Biochemist: How does a small helical protein grip a site where exposed leucines, a methionine and aromatic rings lie among charged and polar side chains? The target is a Vibrio solute-binding protein family 3/N-terminal domain-containing protein, and the binder has 83 residues.

Target: MFGYFKRLLILTSLILSCFIPPSYANTVNLSAMEWPPFYGKDLPENGFLAAITREAFQRSGYTLELTFMPWKRALSSAQNGLVDGILGLYFAQEREKTLSYSFSIYSSEQVFIKKRNPLNKTDSFDDNKNLLIAVQIGTLQADDAQIEGLNLYPANSNLVSLSMLVKERVDLALMAREYFRFMQNSGLEPSNSSEHIEILDPPFRTYEVYNAFSRKLSRSDELTQAFNQGLSSMKEDGTYNAILARLGVSNLPNEN

Starting binder: MEEKTFSDYSEEEQKKIINLAKVMPAVISELASFPPEERIEAVKALLELLKDQSPAYQYLLKNDKSFKESVNKLKKENGIEVN

This is the structural model for those sequences.
Amino acid sequence: MFGYFKRLLILTSLILSCFIPPSYANTVNLSAMEWPPFYGKDLPENGFLAAITREAFQRSGYTLELTFMPWKRALSSAQNGLVDGILGLYFAQEREKTLSYSFSIYSSEQVFIKKRNPLNKTDSFDDNKNLLIAVQIGTLQADDAQIEGLNLYPANSNLVSLSMLVKERVDLALMAREYFRFMQNSGLEPSNSSEHIEILDPPFRTYEVYNAFSRKLSRSDELTQAFNQGLSSMKEDGTYNAILARLGVSNLPNEN
Amino acid sequence: MEEKTFSDYSEEEQKKIINLAKVMPAVISELASFPPEERIEAVKALLELLKDQSPAYQYLLKNDKSFKESVNKLKKENGIEVN
């Protein structure tokens, strides 16, 4: 009698476990552009923002899927609810109507870059308003630089901006510190010190990088909360910094 | 023209060779993300930057078949002469 009851309880408990739905990996589909080393299809772990985002969502039971596409399509797809959101963007107030922004993932500096040549001494950073500055068109930093009255050469890409700088067709280039370091580490630096390319201080501006989720979809608040909880947990247990270190990203500590 | 082996390069040059080979797929993926007309301009900019005397680039073109094939494919897809 007693042993039969224990076996029934054990069997009932096993049956109940079978009726408790397994923790389904919910798929989160984010659009992304190619922006090394932040994110990219062929980067290790898809880049450090993608690695952070994947871990944050995994902690909340989601599986991240990324669809890489041109910037305008990545943004419009998220705004129109064709994907759940967009991986890694700067804040723009007009976008908040269509997108629910996460906590900041990372603080990125937009920096001036100069080709240093000892034979062609350049003026101090304080003369930047008179200097011609290559910047990628259609970017927030290009708009902000225009508002501040800087003399801009519009380039279609950061690579064109960098090429213009190296060929001395512009005096400076403006781009993310991380992008320049990635390109510099890829062997784009001149072979001798007299043509050294260097980052100027102070940075033009610091931009916070976010994920954002489509307000067209009913799950946008759920995804925003799930990501934010995962991100906070990663910062508390050191996984955030471990990802940055393993992917070779040198940045300021996160003080959140 | 004398052929250098990898060990004939300085430690700094050796690091650049390794890094360029490692990151080239991601750079190509960035280029592939542009509309065709912008992509051609960006590819030319990349090749000019690499031609601006990257010993790492010259070494990899000569000694890394996969790297050379990737560069030639990039040129062919964008209407640039393959050597």

Structural biologist: It has to cover greasy surface without stranding polar groups. Most of the contact comes from its first two helices. All structures and binding effects here are predicted, with no binder made or tested.

Biochemist: Where does the binder's Leu31→Asn mutation land relative to the starting design, our first parent?

Structural biologist: On par in the prediction, so the parent stays. Leu31 rests against the target's Leu159, whereas the polar asparagine only grazes it. That hydrophobic contact seems to contribute little.

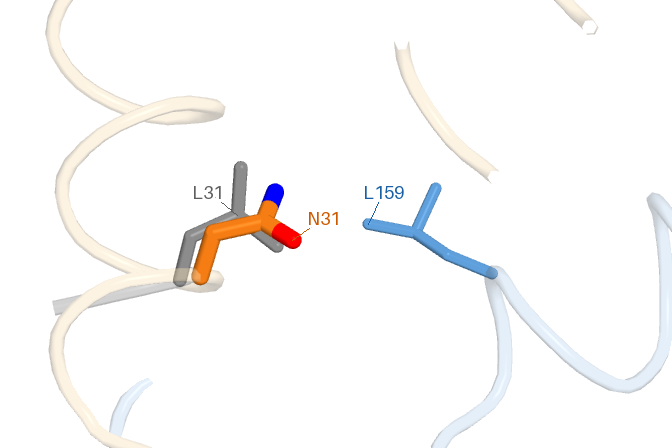
Leu31→Asn beside target Leu159, with the old side chain gray, the new one orange and target residues blue. Here and below, any dashes link polar atoms that lie close in one sampled model; the text follows the consensus of the predictions, so the two can differ.

Biochemist: Is Phe34→Met together with Glu48→Asp a favourable change?

Structural biologist: Yes, it is predicted to be, and this design becomes the parent. Methionine lies against the target's Ser157, as phenylalanine does. The shorter aspartate keeps the salt bridge to target Lys167 but gives up the hydrogen bond to Ser163. These contacts don't explain the gain, and neither mutation can be credited alone.

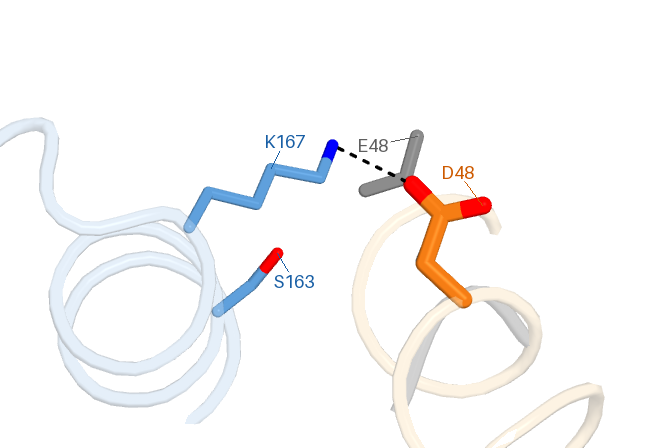
Glu48→Asp with target Ser163 and Lys167.

Biochemist: What is the expected outcome of Val23→Ser?

Structural biologist: Probably improved binding, and it is carried forward. Valine in the first helix sits against the target's Phe182 and Ser186. Serine still touches the ring and now hydrogen-bonds to Ser186, plausibly a better match for that hydroxyl. Nearby, binder Val27 reaches target Met183, although binder Asn19 loses its hydrogen bond to the backbone of target Asn185.

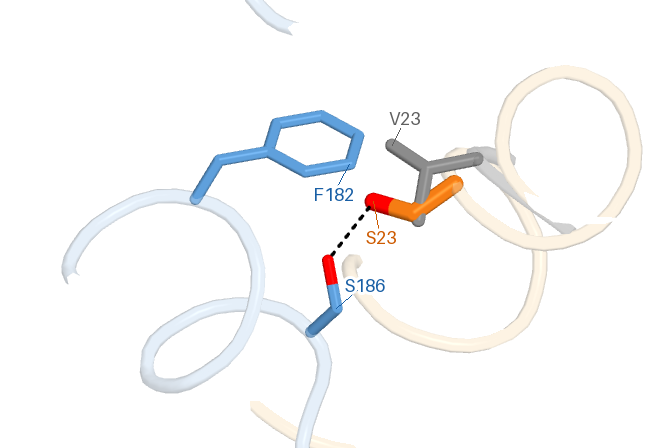
Val23→Ser with target Phe182 and Ser186.

Biochemist: Is Val27→Ile expected to increase affinity?

Structural biologist: Yes, an increase is expected, making this the new parent. One turn beyond Ser23, the parent's valine contacts only target Met183, while isoleucine spans both Met183 and Phe182. The extra carbon probably covers this hydrophobic patch more fully. The binder's Asn19 also recovers its hydrogen bond.

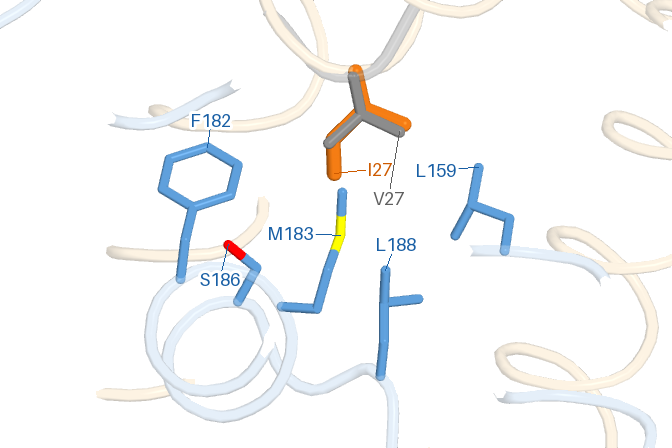
Val27→Ile among target Leu159, Phe182, Met183, Ser186 and Leu188.

Biochemist: Does a design with Glu41→Arg and Leu49→Tyr bind more tightly than the parent?

Structural biologist: No, predicted binding is much weaker, so both are dropped. In the second helix, Glu41 hydrogen-bonds to target Asn156 and leans on Val160; arginine scarcely reaches either. Leu49 nestles against target Leu162, Ser163 and Val166. Tyrosine keeps only Val166 of these and extends to the loop from Leu188 to Pro190, making backbone hydrogen bonds. Those apparently don't compensate, though either mutation could be responsible.

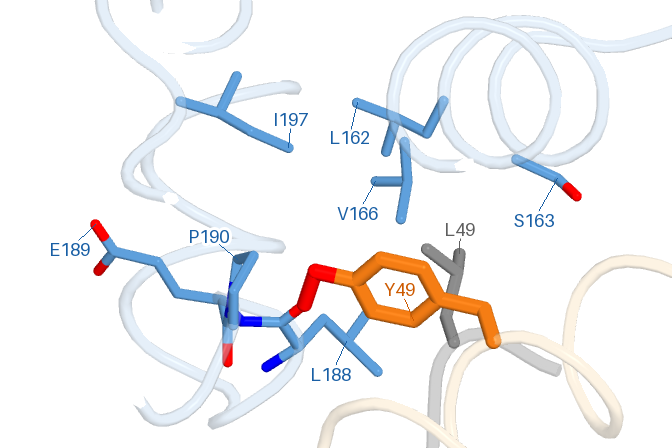
Leu49→Tyr with target Leu162, Ser163, Val166 and the Leu188 to Pro190 loop.

Biochemist: Where does Glu30→Ile land?

Structural biologist: Far below the parent in the prediction. Glu30, in the first helix, lies against the target's Glu34, Pro36 and Tyr179, and hydrogen-bonds to the tyrosine. Isoleucine keeps the first two contacts but has no polar group for that bond. The binder's Ile27 also comes away from Phe182 and Met183, so I infer that the glutamate helps seat the whole helix.

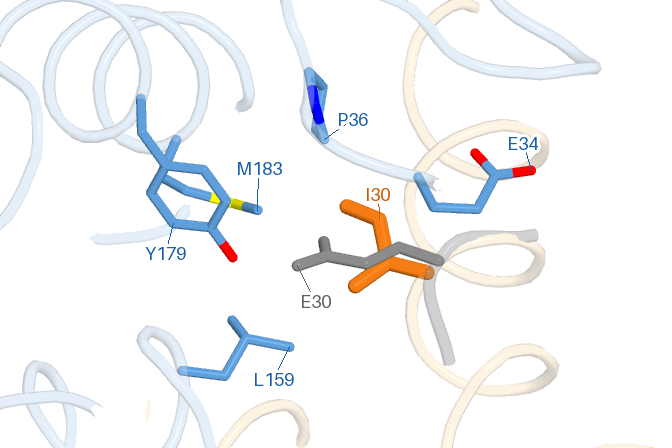
Glu30→Ile with target Glu34, Pro36 and Tyr179.

Biochemist: Would Ser7→Asp with Gln53→Asp be favourable?

Structural biologist: Neutral by prediction, and neither is kept. Both are in binder loops, and position 7 has no lasting target contact either way. Gln53 touches target Pro190 and hydrogen-bonds through its backbone to Ser191. Aspartate loses all of that, suggesting that these contacts are dispensable.

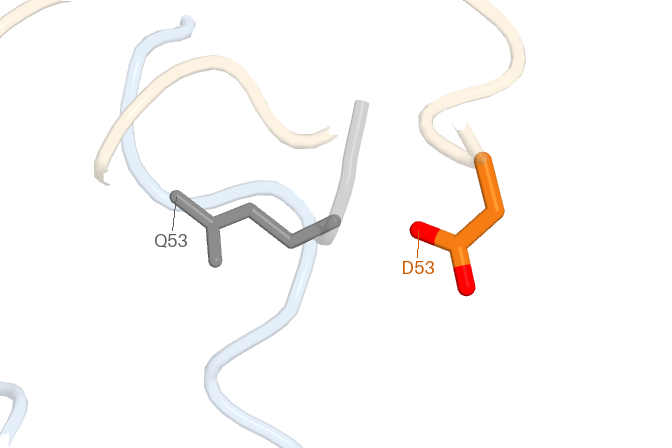
Gln53→Asp, with the old binder laid onto the new pose and no target residue close enough to draw.

Biochemist: What should we expect from Ala45→Lys?

Structural biologist: Probably much diminished binding, so alanine stays. Its methyl group, in the second helix, fits against target Leu159 and Val160. Lysine leaves Leu159 and lies on Val160 and Ser163, while binder Asp48 loses its salt bridge to Lys167. A long, charged side chain likely cannot fit where the two proteins approach so closely.

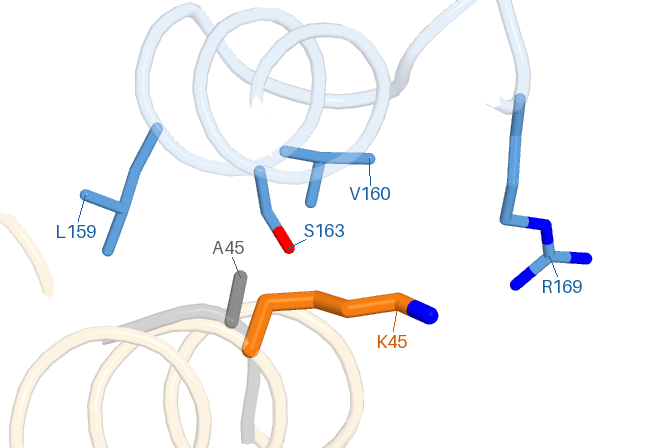
Ala45→Lys with target Leu159, Val160, Ser163 and Arg169.

Biochemist: Is Leu31→Met expected to raise affinity?

Structural biologist: No change is expected, and the parent stands. Methionine rests on target Leu159 just as leucine does. Together with the asparagine result, this suggests a forgiving position.

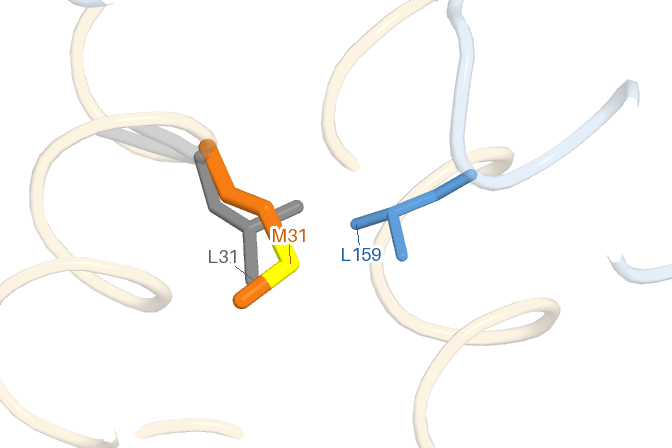
Leu31→Met beside target Leu159.

Biochemist: Does Lys16→Tyr plus Ala42→Tyr give tighter binding?

Structural biologist: No, modelled binding is far weaker, and the pair is discarded. In the first helix, Lys16 trades a salt bridge with target Glu189 for a ring contact with Gly187. In the second, Ala42 just brushes target Ser157, Leu159 and Val160, whereas tyrosine presses on Asn156, Ser157 and Val160. Binder Glu38 loses its contact with Asn156. Crowding is plausible, but this design can't separate it from the lost charge pair.

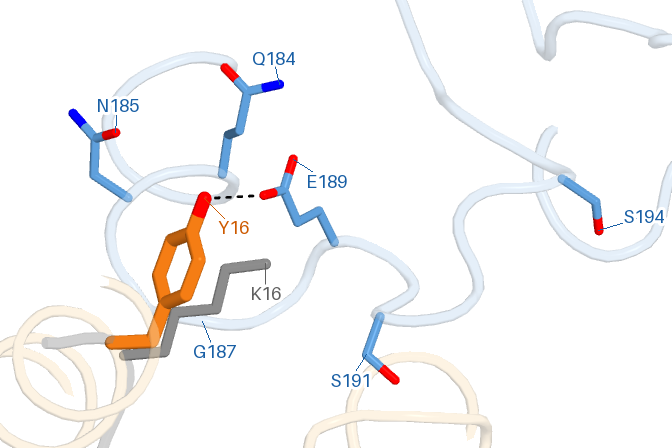
Lys16→Tyr near target Asn185, Gly187, Glu189 and Ser191.

Biochemist: Where does Leu49→Glu with Pro55→His land?

Structural biologist: Far below the parent in predicted binding. Glutamate abandons leucine's seat on target Leu162 and Ser163, and only skims Val166 and the neighbouring loop. Histidine, in the third helix, loses proline's contact with target Ser191. A carboxylate should suit that largely hydrophobic seat poorly, but both replacements of Leu49 come with a second mutation, so its importance remains an inference.

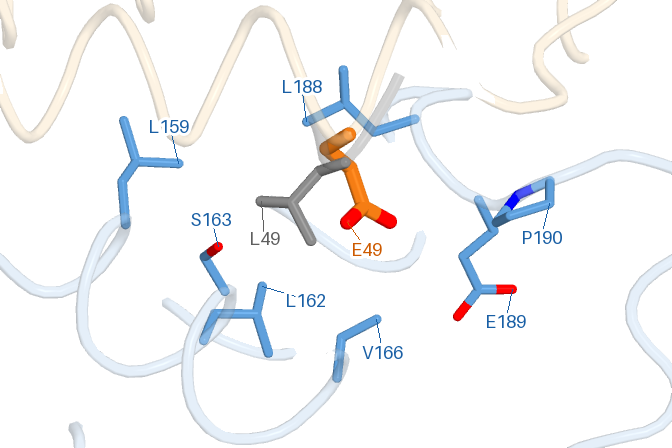
Leu49→Glu with target Leu162, Ser163, Val166 and the Leu188 to Pro190 loop.

Biochemist: Is Glu41→Lys with Ala45→Leu a favourable combination?

Structural biologist: No, it is predicted to be strongly unfavourable, and we keep the parent. Lysine loses the glutamate's hold on target Asn156 and Val160. Leucine is hydrophobic, yet it leaves alanine's place on Leu159 and Val160 for Ser163 and Lys167, and binder Leu49 slips off Leu162. This fits a size limit at position 45, although the charge reversal may contribute.

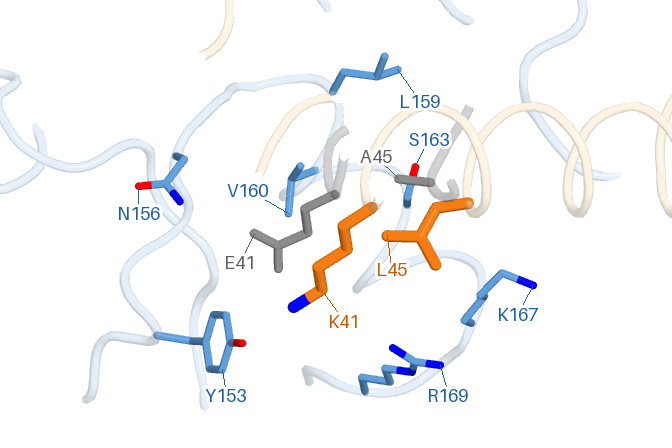
Ala45→Leu and Glu41→Lys with target Asn156, Leu159, Val160, Ser163 and Lys167.

Biochemist: What is the expected outcome of Lys16→Gln?

Structural biologist: Probably unchanged binding, so it isn't adopted. The salt bridge to target Glu189 disappears, and glutamine merely brushes Ser191. That charge pair therefore seems worth little, which shifts suspicion in the double tyrosine design toward position 42.

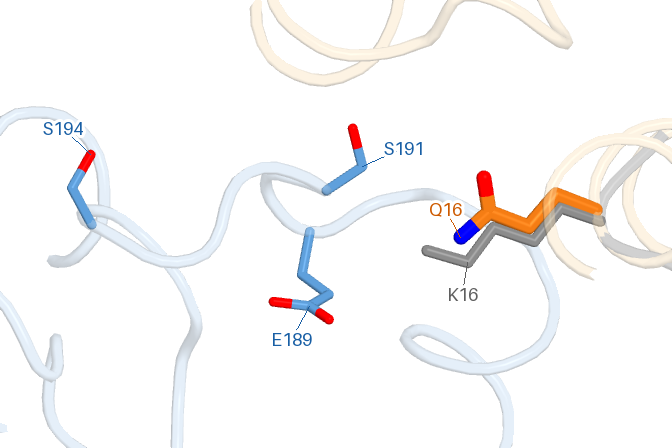
Lys16→Gln with target Glu189, Ser191 and Ser194.

Biochemist: Should Gln53→Phe increase affinity?

Structural biologist: No change is expected, and glutamine stays. The ring keeps contact with target Pro190 and adds Val166, but the backbone hydrogen bonding to Ser191 goes. Since the design with aspartate here also scores like the parent, this loop position probably matters little.

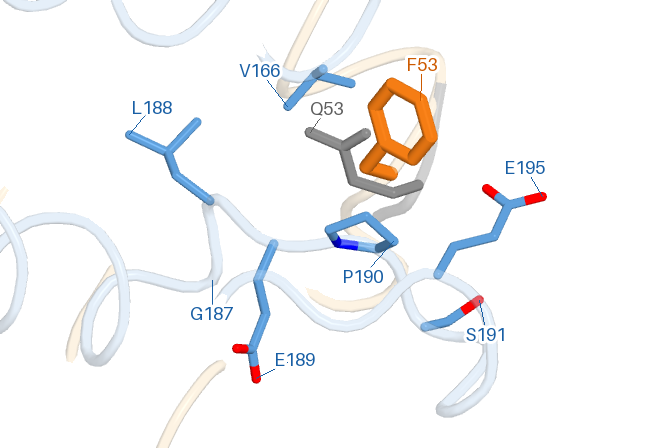
Gln53→Phe near target Val166, Pro190 and Ser191.

Biochemist: Does the Ala42→Ser design bind more tightly?

Structural biologist: No, predicted binding is essentially unchanged, and the parent remains. Where alanine only grazes the target, serine makes a hydrogen bond to Ser157. The small hydroxyl appears to fit, but the bond may only repay the cost of taking it out of water.

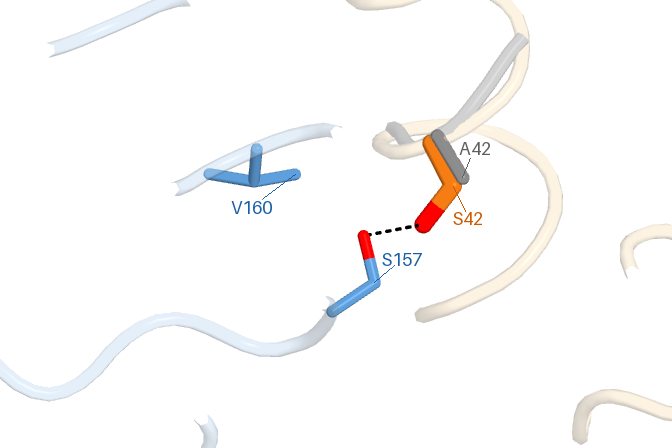
Ala42→Ser with target Ser157 and Val160.

Biochemist: Where does Glu38→Ala land?

Structural biologist: Level with the parent in the prediction, so it isn't carried forward. Glu38, early in the second helix, lies against target Asn156, which alanine hardly reaches. That contact looks expendable.

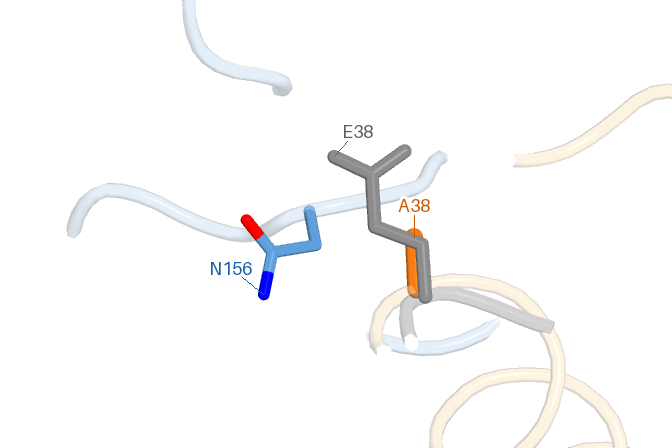
Glu38→Ala beside target Asn156.

Biochemist: Is Ala42→His favourable?

Structural biologist: No, it is predicted to be highly unfavourable, and alanine is retained. Histidine hydrogen-bonds to target Ser157, as serine does, but also presses against Ser157 and Val160. Elsewhere, binder Leu49 loses contact with Ser163, and binder Ser23 loses its hydrogen bond to Ser186. With serine tolerated and both ring-bearing designs much worse, bulk is the likely problem.

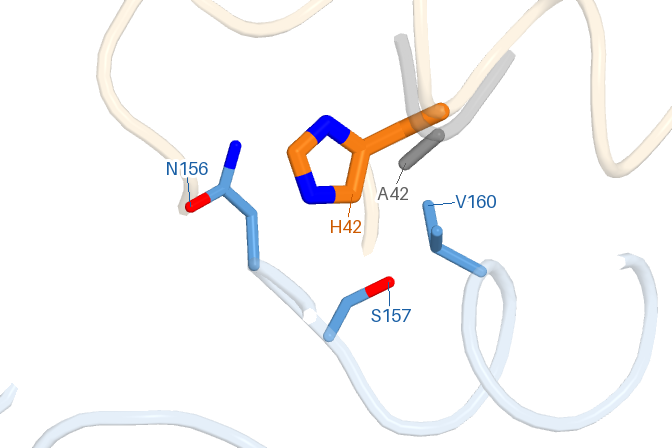
Ala42→His with target Asn156, Ser157 and Val160.

Biochemist: What is expected from Leu31→Phe with Ala45→Val?

Structural biologist: Probably much weaker binding, so neither is kept. Phenylalanine preserves leucine's contact with target Leu159. Valine moves from alanine's place on Leu159 and Val160 to Ser163 and Lys167, and binder Glu41 lets go of Asn156 and Val160. I suspect the valine, since every design enlarging position 45 suffers, but a ring at position 31 could share the blame.

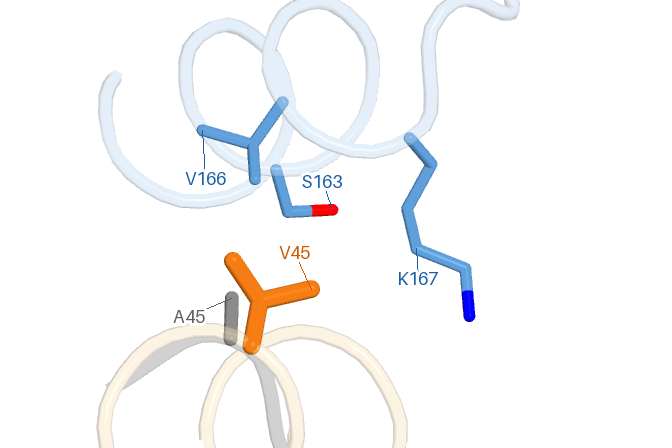
Ala45→Val with target Ser163, Val166 and Lys167, the old binder laid onto the new pose.

Biochemist: Which design comes out best overall?

Structural biologist: The one carrying Val23→Ser, Val27→Ile, Phe34→Met and Glu48→Asp. It is predicted to bind far better than the starting design, and its modelled interface is a confident one.

Final binder: MEEKTFSDYSEEEQKKIINLAKSMPAIISELASMPPEERIEAVKALLDLLKDQSPAYQYLLKNDKSFKESVNKLKKENGIEVN

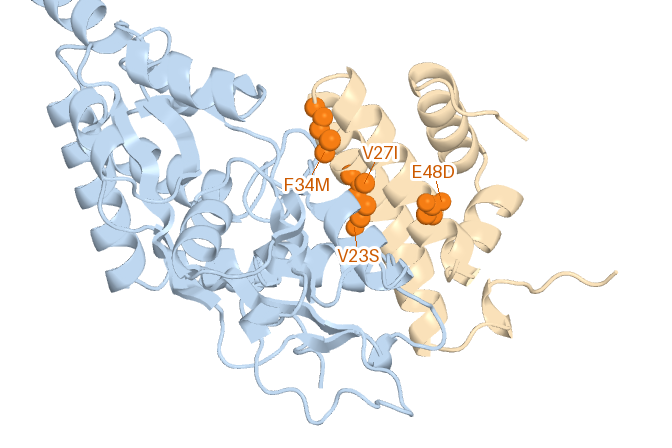
The final complex, with the target pale blue, the binder pale orange and side chains that differ from the start as orange spheres.

Biochemist: So what does this target want from a binder?

Structural biologist: On the binder's first helix, the predictions favor a small hydroxyl at position 23 for target Ser186, isoleucine at 27 to cover Phe182 and Met183, and glutamate at 30 to hydrogen-bond with Tyr179.

On the second helix, they favor small residues facing the target's Ser157 to Val160 stretch: alanine or serine at 42, and alanine at 45. With less certainty, because these positions change only in pairs, they favor glutamate at 41 for Asn156, leucine at 49 for Leu162 and Val166, and aspartate at 48 for Lys167, accompanied by methionine at 34.

Binder positions 16, 31, 38 and 53 tolerate some substitutions without predicted gain. The changes to avoid are rings at 42, anything larger than alanine at 45 and a hydrophobic replacement for Glu30, and probably also a positive charge at 41 or a polar side chain at 49. An added contact seems to help only when the rest of the interface can stay seated.